# Reading a minibinder's interface with RecX, one mutation at a time

The surface this binder covers on the regulatory protein RecX, from Eubacteriales, is built mostly of helices and loops. It mixes exposed tyrosines and aliphatic side chains with charged ones, many of them basic.

Target sequence: MVITSVEESKNSKDILLVYIDGSYSFSISREDYISLNLYEEKELTEEDVEYIKNTVNVRAAKYAAVKYLSLKQRSSGEVYGKLKREGYDGDVIEKAIEELQDMGYINDRVYARKFVNDRIKLKPKSVRMLKMELQNKGIEDEIIDEVLREVDQDDEEIALRLISKKFGRYDLRDEKVQKKAYTFLCGRGFSYNLASKVINRIIKEK

The 73-residue minibinder lays a long helix along this surface, with its strands alongside.

Starting design: GKPLNILGLEVEFFEDDDGDQAIRLRRGDRVAVVSSADPEAYYSLMRFLFRAEERQEDARDAERLARLAGLEQ

Predicted starting complex, target first:
């Protein structure tokens, strides 16, 4: 097998796209490309290519992931997105994340629990919105559902507290106030039906 | 997580009682714990342990790395 061409990744000069026998083979860090004495027309065995893909590149991806994790807690989806944008191969990233999860460097369950608990304290939202936000972080539905069951949030009680806090000084019988209250609750992920129930309950109880 | 051996220490990632990610370091009957509740200490230790583990892996695979780099033959 022969290296036929090399290209820089679109988003990172530190990632090289390596073509072997005219076909794309792997992305590699510039540092590793130089350190392994790779060059155009160099002959590689199938074993050499497999070692580069499964060992060298996975190790480089793990290191890049750990650097990213050193700044703050990250979900596996955030790590994947970061490395993908830098030009790492998807299968290399997946293996790197799997190994970091097995070792304990990445823990989506701990991430999801902290995310949900912080939202409950600082900016309450519906269970549906919390689930959507965690899905956008790339967390598996099984983990999300488990974490949300542990929290056991009552969406109606949360919506009541939010309306009482934000609109307690206003008259909800006023059509303009009602529209703002609906918009606010919908922006926090509560359904129109639940928002209506909460607003009507407050009107009747006053 | 799975116990790791790094620099003669048994290293384990776990979730502590407060729900924070934590690292337990063990050598014999001596134990130390660093929680992500102190993020500077936790993430500095995490990075250090990863680099130490990486050096151990490089040492175990030195012959193949040297052959690819052209330092042998």
């Amino acid at each position: 097998m022969v290296i036929t061409s090399v290209e820089e990744s679109k988003n990172s000069k530190d990632i090289l796209l390596v073509y072997i026998d005219g076909s794309y083979s792997f992305s590699i860090s510039r540092e590793d490309y130089i350190s392994l004495n790779l060059y155009e027309e160099k002959e590689l065995t199938e074993e050499d290519v497999e070692y580069i893909k499964n060992t060298v590149n996975v190790r480089a991806a793990k290191y890049a992931a750990v650097k990213y994790l050193s700044l703050k807690q990250r979900s596996s989806g955030e790590v994947y997105g970061k490395l993908k944008r830098e030009g790492y191969d998807g299968d290399v990233i997946e293996k790197a994340i799997e190994e970091l999860q097995d070792m304990g460097y990445i823990n989506d369950r701990v991430y999801a629990r902290k995310f949900v608990n912080d939202r409950i304290k600082l900016k309450p939202k519906s269970v549906r919105m919390l689930k959507m936000e965690l899905q956008n972080k790339g967390i598996e539905d099984e983990i999300i559902d488990e974490v949300l069951r542990e929290v056991d949030q009552d969406d109606e009680e949360i919506a009541l507290r939010l309306i009482s806090k934000k609109f307690g000084r206003y008259d909800l019988r006023d059509e303009k106030v009602q529209k703002k209250a609906y918009t606010f609750l919908c922006g926090r992920g509560f359904s129109y039906n639940l928002a209506s129930k909460v607003i009507n309950r407050i009107i009747k109880e006053k | 997580g799975k116990p790791l051996n790094i620099l003669g220490l048994e290293v384990e990632f776990f979730e502590d009682d407060d729900g924070d990610q934590a690292i337990r370091l063990r050598r014999g009957d001596r134990v130390a714990v660093v929680s992500s509740a102190d993020p500077e200490a936790y993430y500095s230790l995490m990075r250090f342990l990863f680099r130490a583990e990486e050096r151990q892996e490089d040492a175990r695979d030195a012959e193949r790395l040297a052959r690819l780099a052209g330092l042998e033959q």

All structures and outcomes described here are computed predictions, and none has been checked by experiment. Each mutant is made from the running best, initially the starting design, and compared with it. A mutation is carried forward only if its mutant ranks higher.

## 1. Arg64Glu

Arg64Glu ranks about level with the starting design. On the binder's helix, glutamate rests against target Tyr51 as arginine does, but brings its negative charge near target Asp48. Binder Glu57 also loses its salt bridge to target Arg59, at no evident net cost.

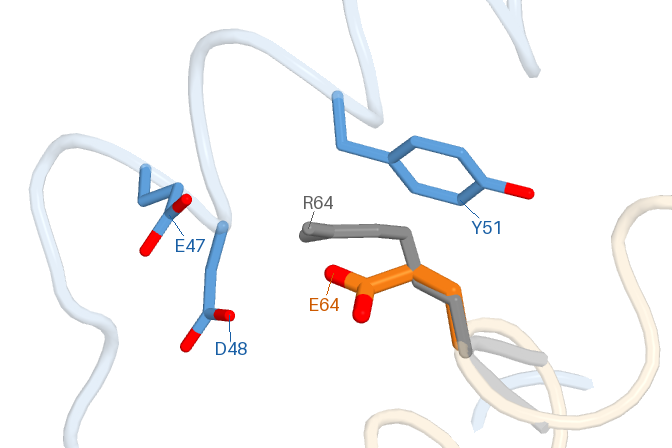
Arg64Glu, with the old side chain in gray, the new one in orange, and target Glu47, Asp48 and Tyr51 in blue. In every panel, a dashed line is a polar contact in that particular model; the text counts only contacts that most of the models share.

## 2. Leu49Tyr

The Leu49Tyr mutant is a poorer predicted binder. The helix leucine only grazes target Tyr105, and the mutant cannot be placed on the target with confidence. A bulky ring may fit badly here, but there are no reliable contacts to confirm this.

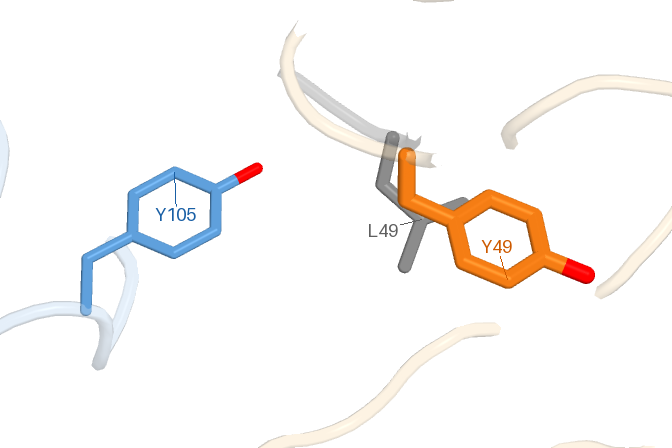
Leu49Tyr beside target Tyr105.

## 3. Asn5Arg

Asn5Arg leaves predicted binding essentially unchanged. Neither side chain makes lasting contact with the target from this spot on the first strand. Elsewhere, binder Gln21 trades a hydrogen bond to the backbone of target Gly104 for one to target Gln73.

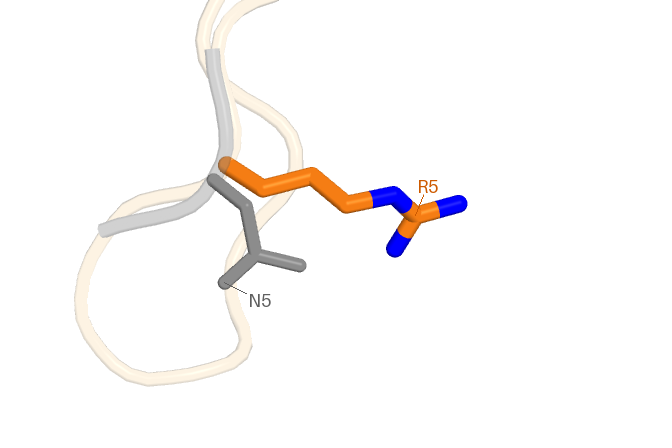
Asn5Arg, with no target residue near enough to draw.

## 4. Arg64Ile

Arg64Ile is predicted to bind about as well as the starting design. Isoleucine preserves the packing against target Tyr51, suggesting that this contact has no need of arginine's positive charge.

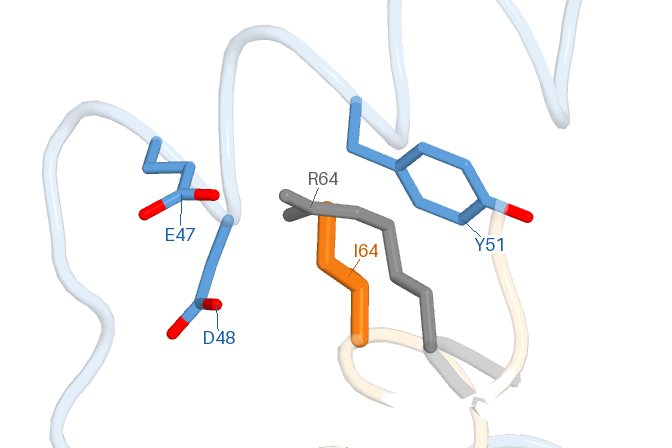
Arg64Ile with target Glu47, Asp48 and Tyr51.

## 5. Asp58Glu

Asp58Glu ranks far higher and becomes the running best. At this helix position, aspartate forms a salt bridge with target Arg59, whereas glutamate, one methylene longer, packs against it. Farther along, binder Leu68 gains contact with target Ile52, and the backbone of binder Ala69 hydrogen-bonds to target Asn37, although binder Arg67 loses its salt bridge to target Asp48. The extra length may let the end of the helix settle more snugly.

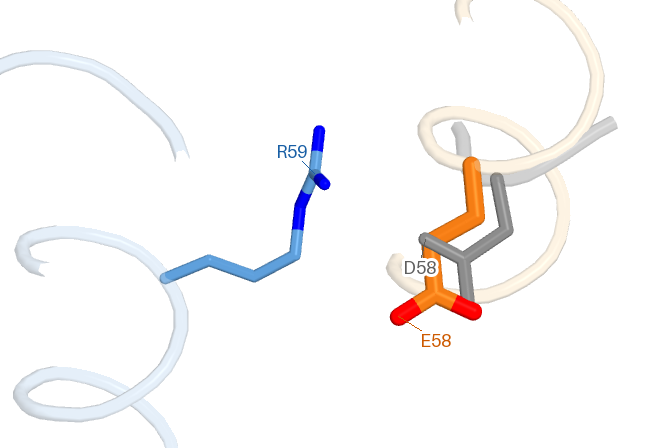
Asp58Glu beside target Arg59.

## 6. Leu68Ser

With Leu68Ser, the design is predicted to bind far worse. Near the end of the helix, leucine nestles among target Leu36, Asp48, Tyr51 and Ile52, while its backbone hydrogen-bonds to target Lys42. Serine holds none of these contacts, and binder Asp61 and Arg64 lose interactions with target Tyr51. A small polar side chain probably cannot replace leucine as a hydrophobic anchor.

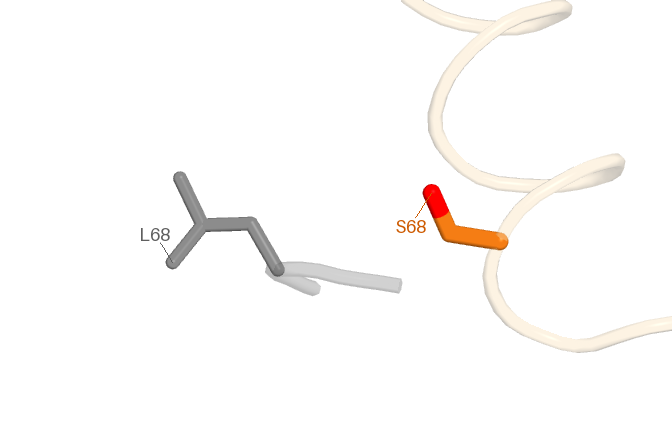
Leu68Ser, with the old binder superimposed on the new pose and no target residue near enough to draw.

## 7. Glu58Met

Glu58Met makes little difference to the ranking, so Glu58 stays. Methionine lies against target Arg59 just as glutamate does. Since an uncharged side chain serves equally well and the shorter aspartate does not, reach seems to matter more here than charge.

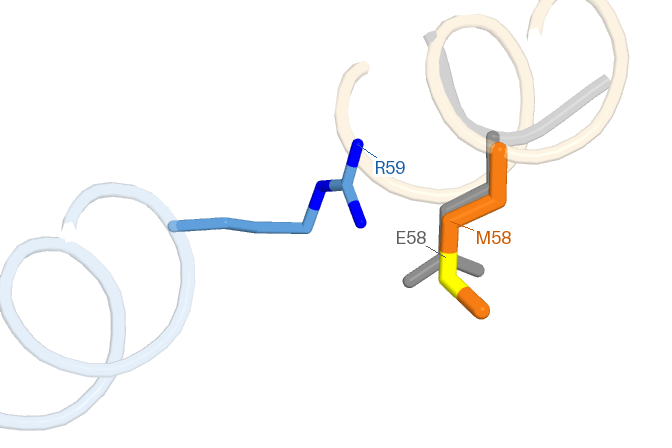
Glu58Met beside target Arg59.

## 8. Leu4Lys

Leu4Lys is neither a better nor a poorer predicted binder. From the first strand, both side chains touch target Met103, which binder Phe13 now contacts too. Lysine's hydrocarbon stem plausibly stands in for leucine.

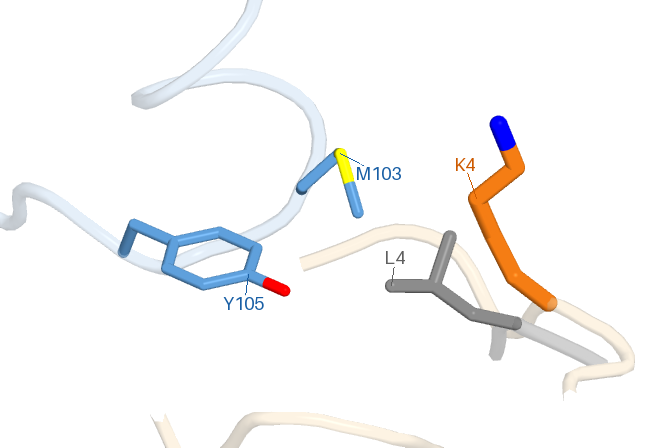
Leu4Lys with target Met103 and Tyr105.

## 9. Gln21Leu

Gln21Leu is predicted to bind better and joins Asp58Glu in the running best. Glutamine, on the third strand, hydrogen-bonds to the backbone of target Gly104. Leucine gives that up and fits against target Gln73, Asn107 and Val110, while binder Lys2 picks up contact with target Met103. The broader packing apparently outweighs a hydrogen bond for which water can compete.

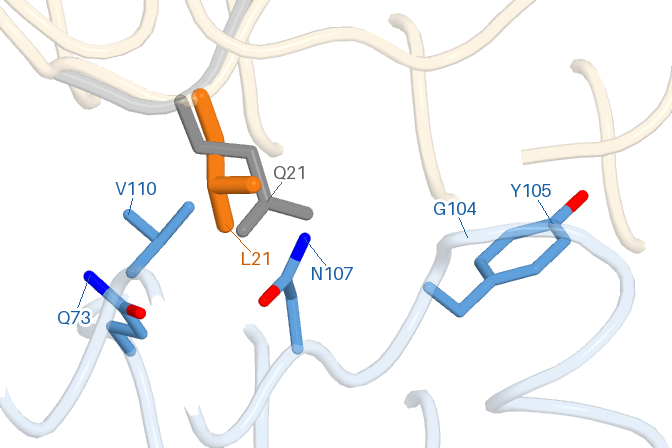
Gln21Leu among target Gln73, Gly104, Tyr105, Asn107 and Val110.

## 10. Tyr43Glu

Tyr43Glu ranks lower than the running best. The helix tyrosine spreads across target Leu69, Ser70, Leu71 and Lys72 and hydrogen-bonds to the backbone of target Gln73. Of these, glutamate touches only Ser70, and binder Leu21 loses contact with Gln73 as well. This patch seems to suit a broad ring better than a negative charge, despite the nearby lysine.

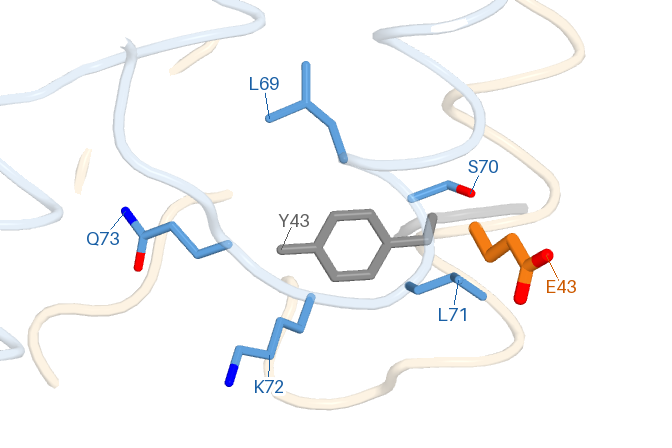
Tyr43Glu with target Leu69, Ser70, Leu71, Lys72 and Gln73.

## 11. Leu4Val

Predicted binding holds steady with Leu4Val. The smaller valine still reaches target Met103, which gains contact with binder Phe13 and loses it with binder Lys2. Together with the lysine mutant, this points to a tolerant position.

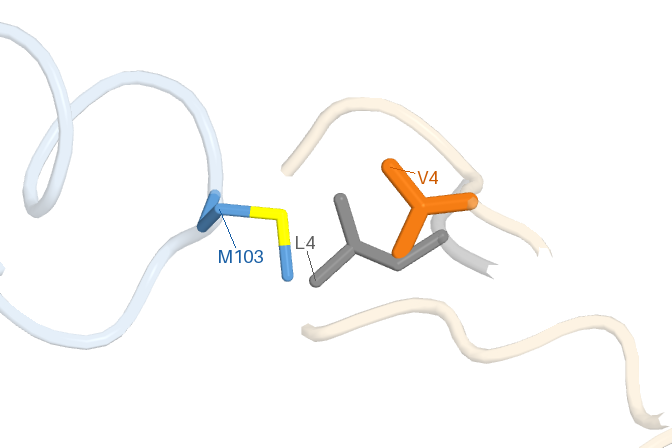
Leu4Val beside target Met103.

## 12. Arg51Tyr

The Arg51Tyr mutant ranks alongside the running best. Tyrosine at this position on the binder's helix leans on target Tyr63, as arginine does. Binder Glu54 gains salt bridges to target Arg59 and Lys62, while binder Lys2 lets go of target Asp102 and Met103, so gains and losses may cancel.

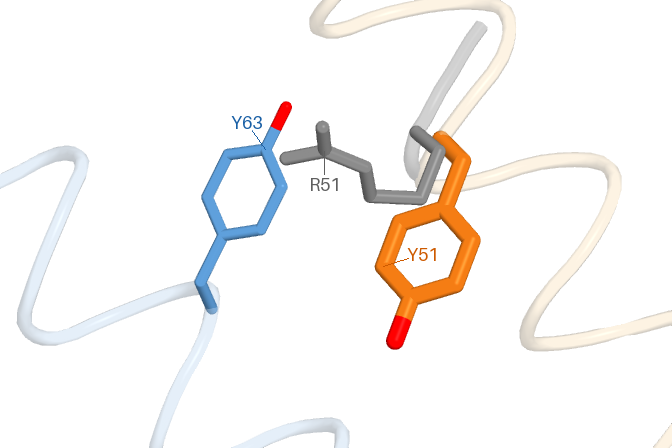
Arg51Tyr beside target Tyr63.

## 13. Glu54Met

Glu54Met gives a better predicted binder and is carried forward with Asp58Glu/Gln21Leu. From the helix, glutamate packs only against target Arg59, whereas methionine also covers target Lys62 and Tyr63. Binder Glu57 adds a salt bridge to that lysine. An acid might look ideal beside basic residues, but their long stems and the neighboring ring offer nonpolar surface that flexible methionine probably uses better.

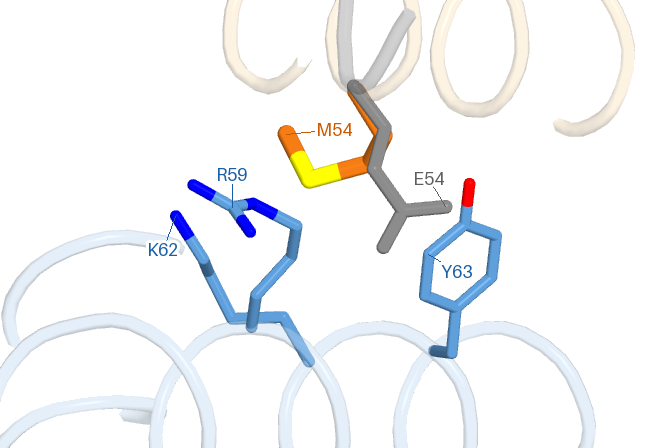
Glu54Met with target Arg59, Lys62 and Tyr63.

## 14. Phe50Lys

Phe50Lys is predicted to bind worse. The helix phenylalanine sits among target Lys62, Tyr63, Val66, Leu100 and Tyr105, with its backbone hydrogen-bonded to Tyr105. Lysine retains much of this packing but loses Leu100 and the hydrogen bond. It also puts a positive charge close to target Lys62, a likely source of repulsion.

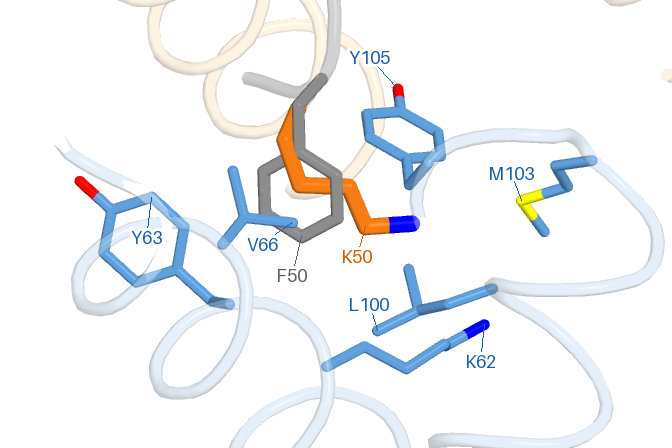
Phe50Lys among target Lys62, Tyr63, Val66, Leu100, Met103 and Tyr105.

## 15. Arg64Tyr

The ranking is much the same after Arg64Tyr. Packing against target Tyr51 persists, and a hydrogen bond to target Asp48 replaces the one arginine makes in the running best to the backbone of target Glu47. Every side chain tried here reaches that target tyrosine, which may be why none stands out.

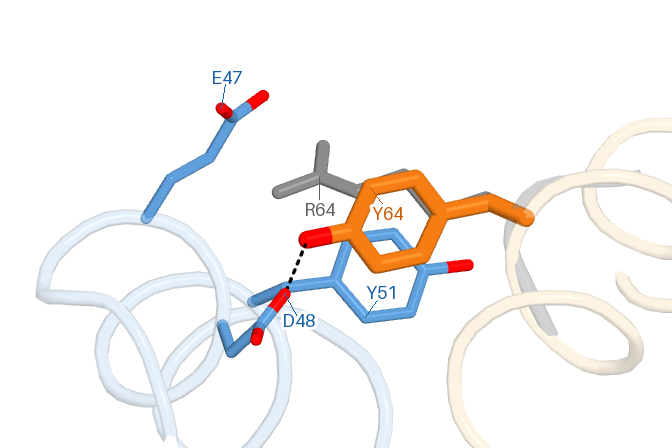
Arg64Tyr with target Glu47, Asp48 and Tyr51.

## 16. Phe50Tyr

Phe50Tyr yields a poorer predicted binder. The ring still meets target Lys62, Tyr63, Val66 and Tyr105, but the Leu100 contact and the backbone hydrogen bond to Tyr105 disappear. Binder Met54 also loses touch with target Lys62. Lysine at position 50 causes these same losses, suggesting that the site accepts a polar tip poorly, even a single hydroxyl.

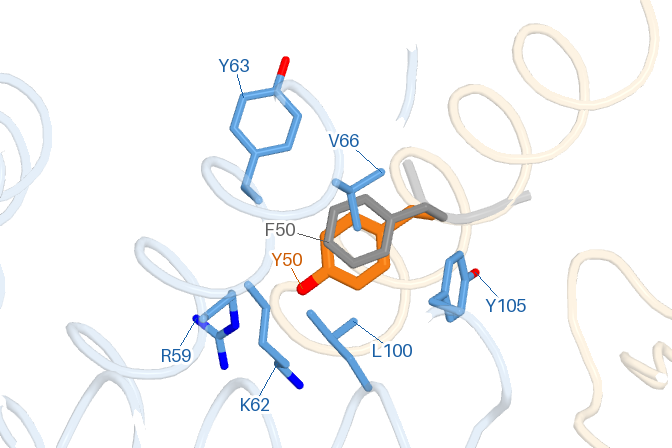
Phe50Tyr among target Arg59, Lys62, Tyr63, Val66, Leu100 and Tyr105.

## 17. Met46Gln

Met46Gln is predicted to bind on a par with the running best and is not kept. The helix methionine touches target Leu69 and Tyr105, while the similarly sized, more polar glutamine keeps only Tyr105. Reaching Leu69 from here appears dispensable.

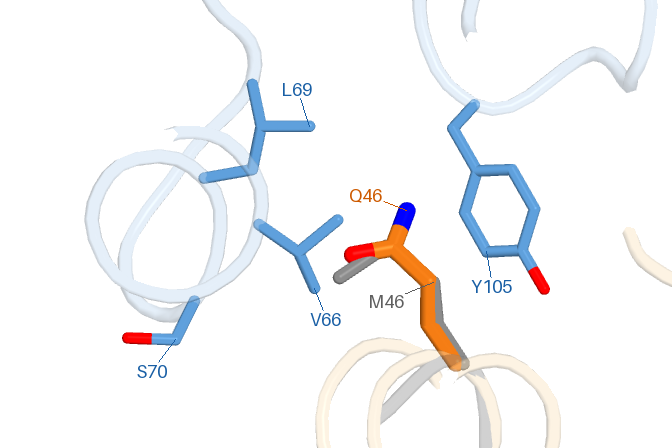
Met46Gln with target Val66, Leu69, Ser70 and Tyr105.

## What RecX wants from a binder

The best design overall is Gln21Leu/Glu54Met/Asp58Glu. It ranks far higher than the starting design, and its interface is predicted with confidence.

Final design: GKPLNILGLEVEFFEDDDGDLAIRLRRGDRVAVVSSADPEAYYSLMRFLFRAEMRQEEARDAERLARLAGLEQ

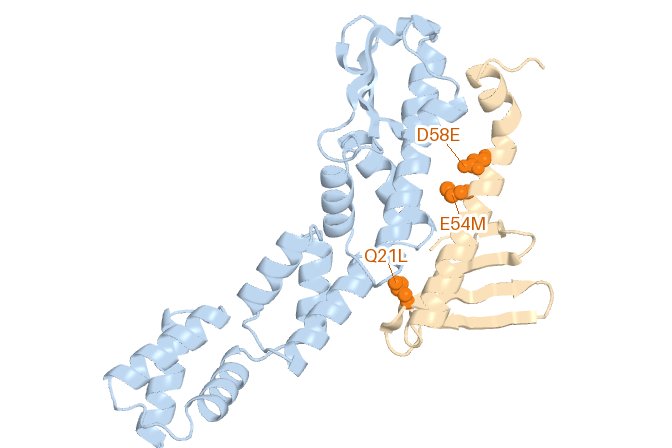
The final complex, with the target in pale blue, the binder in pale orange and the side chains that differ from the start as orange spheres.

The predictions favor a helix anchored by large, mostly nonpolar side chains. Binder Tyr43 supplies a broad ring over the target's stretch from Leu69 to Gln73. Binder Phe50 places a plain aromatic ring against target Val66, Leu100 and Tyr105, and binder Leu68 holds the far end against target Leu36 and Ile52.

Around these anchors, the predictions reward added packing: leucine at binder position 21 against target Val110, methionine at 54 across target Arg59, Lys62 and Tyr63, and a side chain with the reach of glutamate or methionine at 58. Salt bridges accompany this packing, including those from binder Glu57 to target Arg59 and Lys62, although no mutant tests them in isolation. Binder positions 4, 5, 46, 51 and 64 tolerate the substitutions tried without gaining from them.

The choices to avoid, by these predictions, are serine at binder position 68, an acid at 43, a charged or hydroxyl tip at 50, the short aspartate at 58 and, for less clear reasons, tyrosine at 49. Even where the target is basic, the modelled preference is often for a side chain that fits its surface over one that merely complements its charge.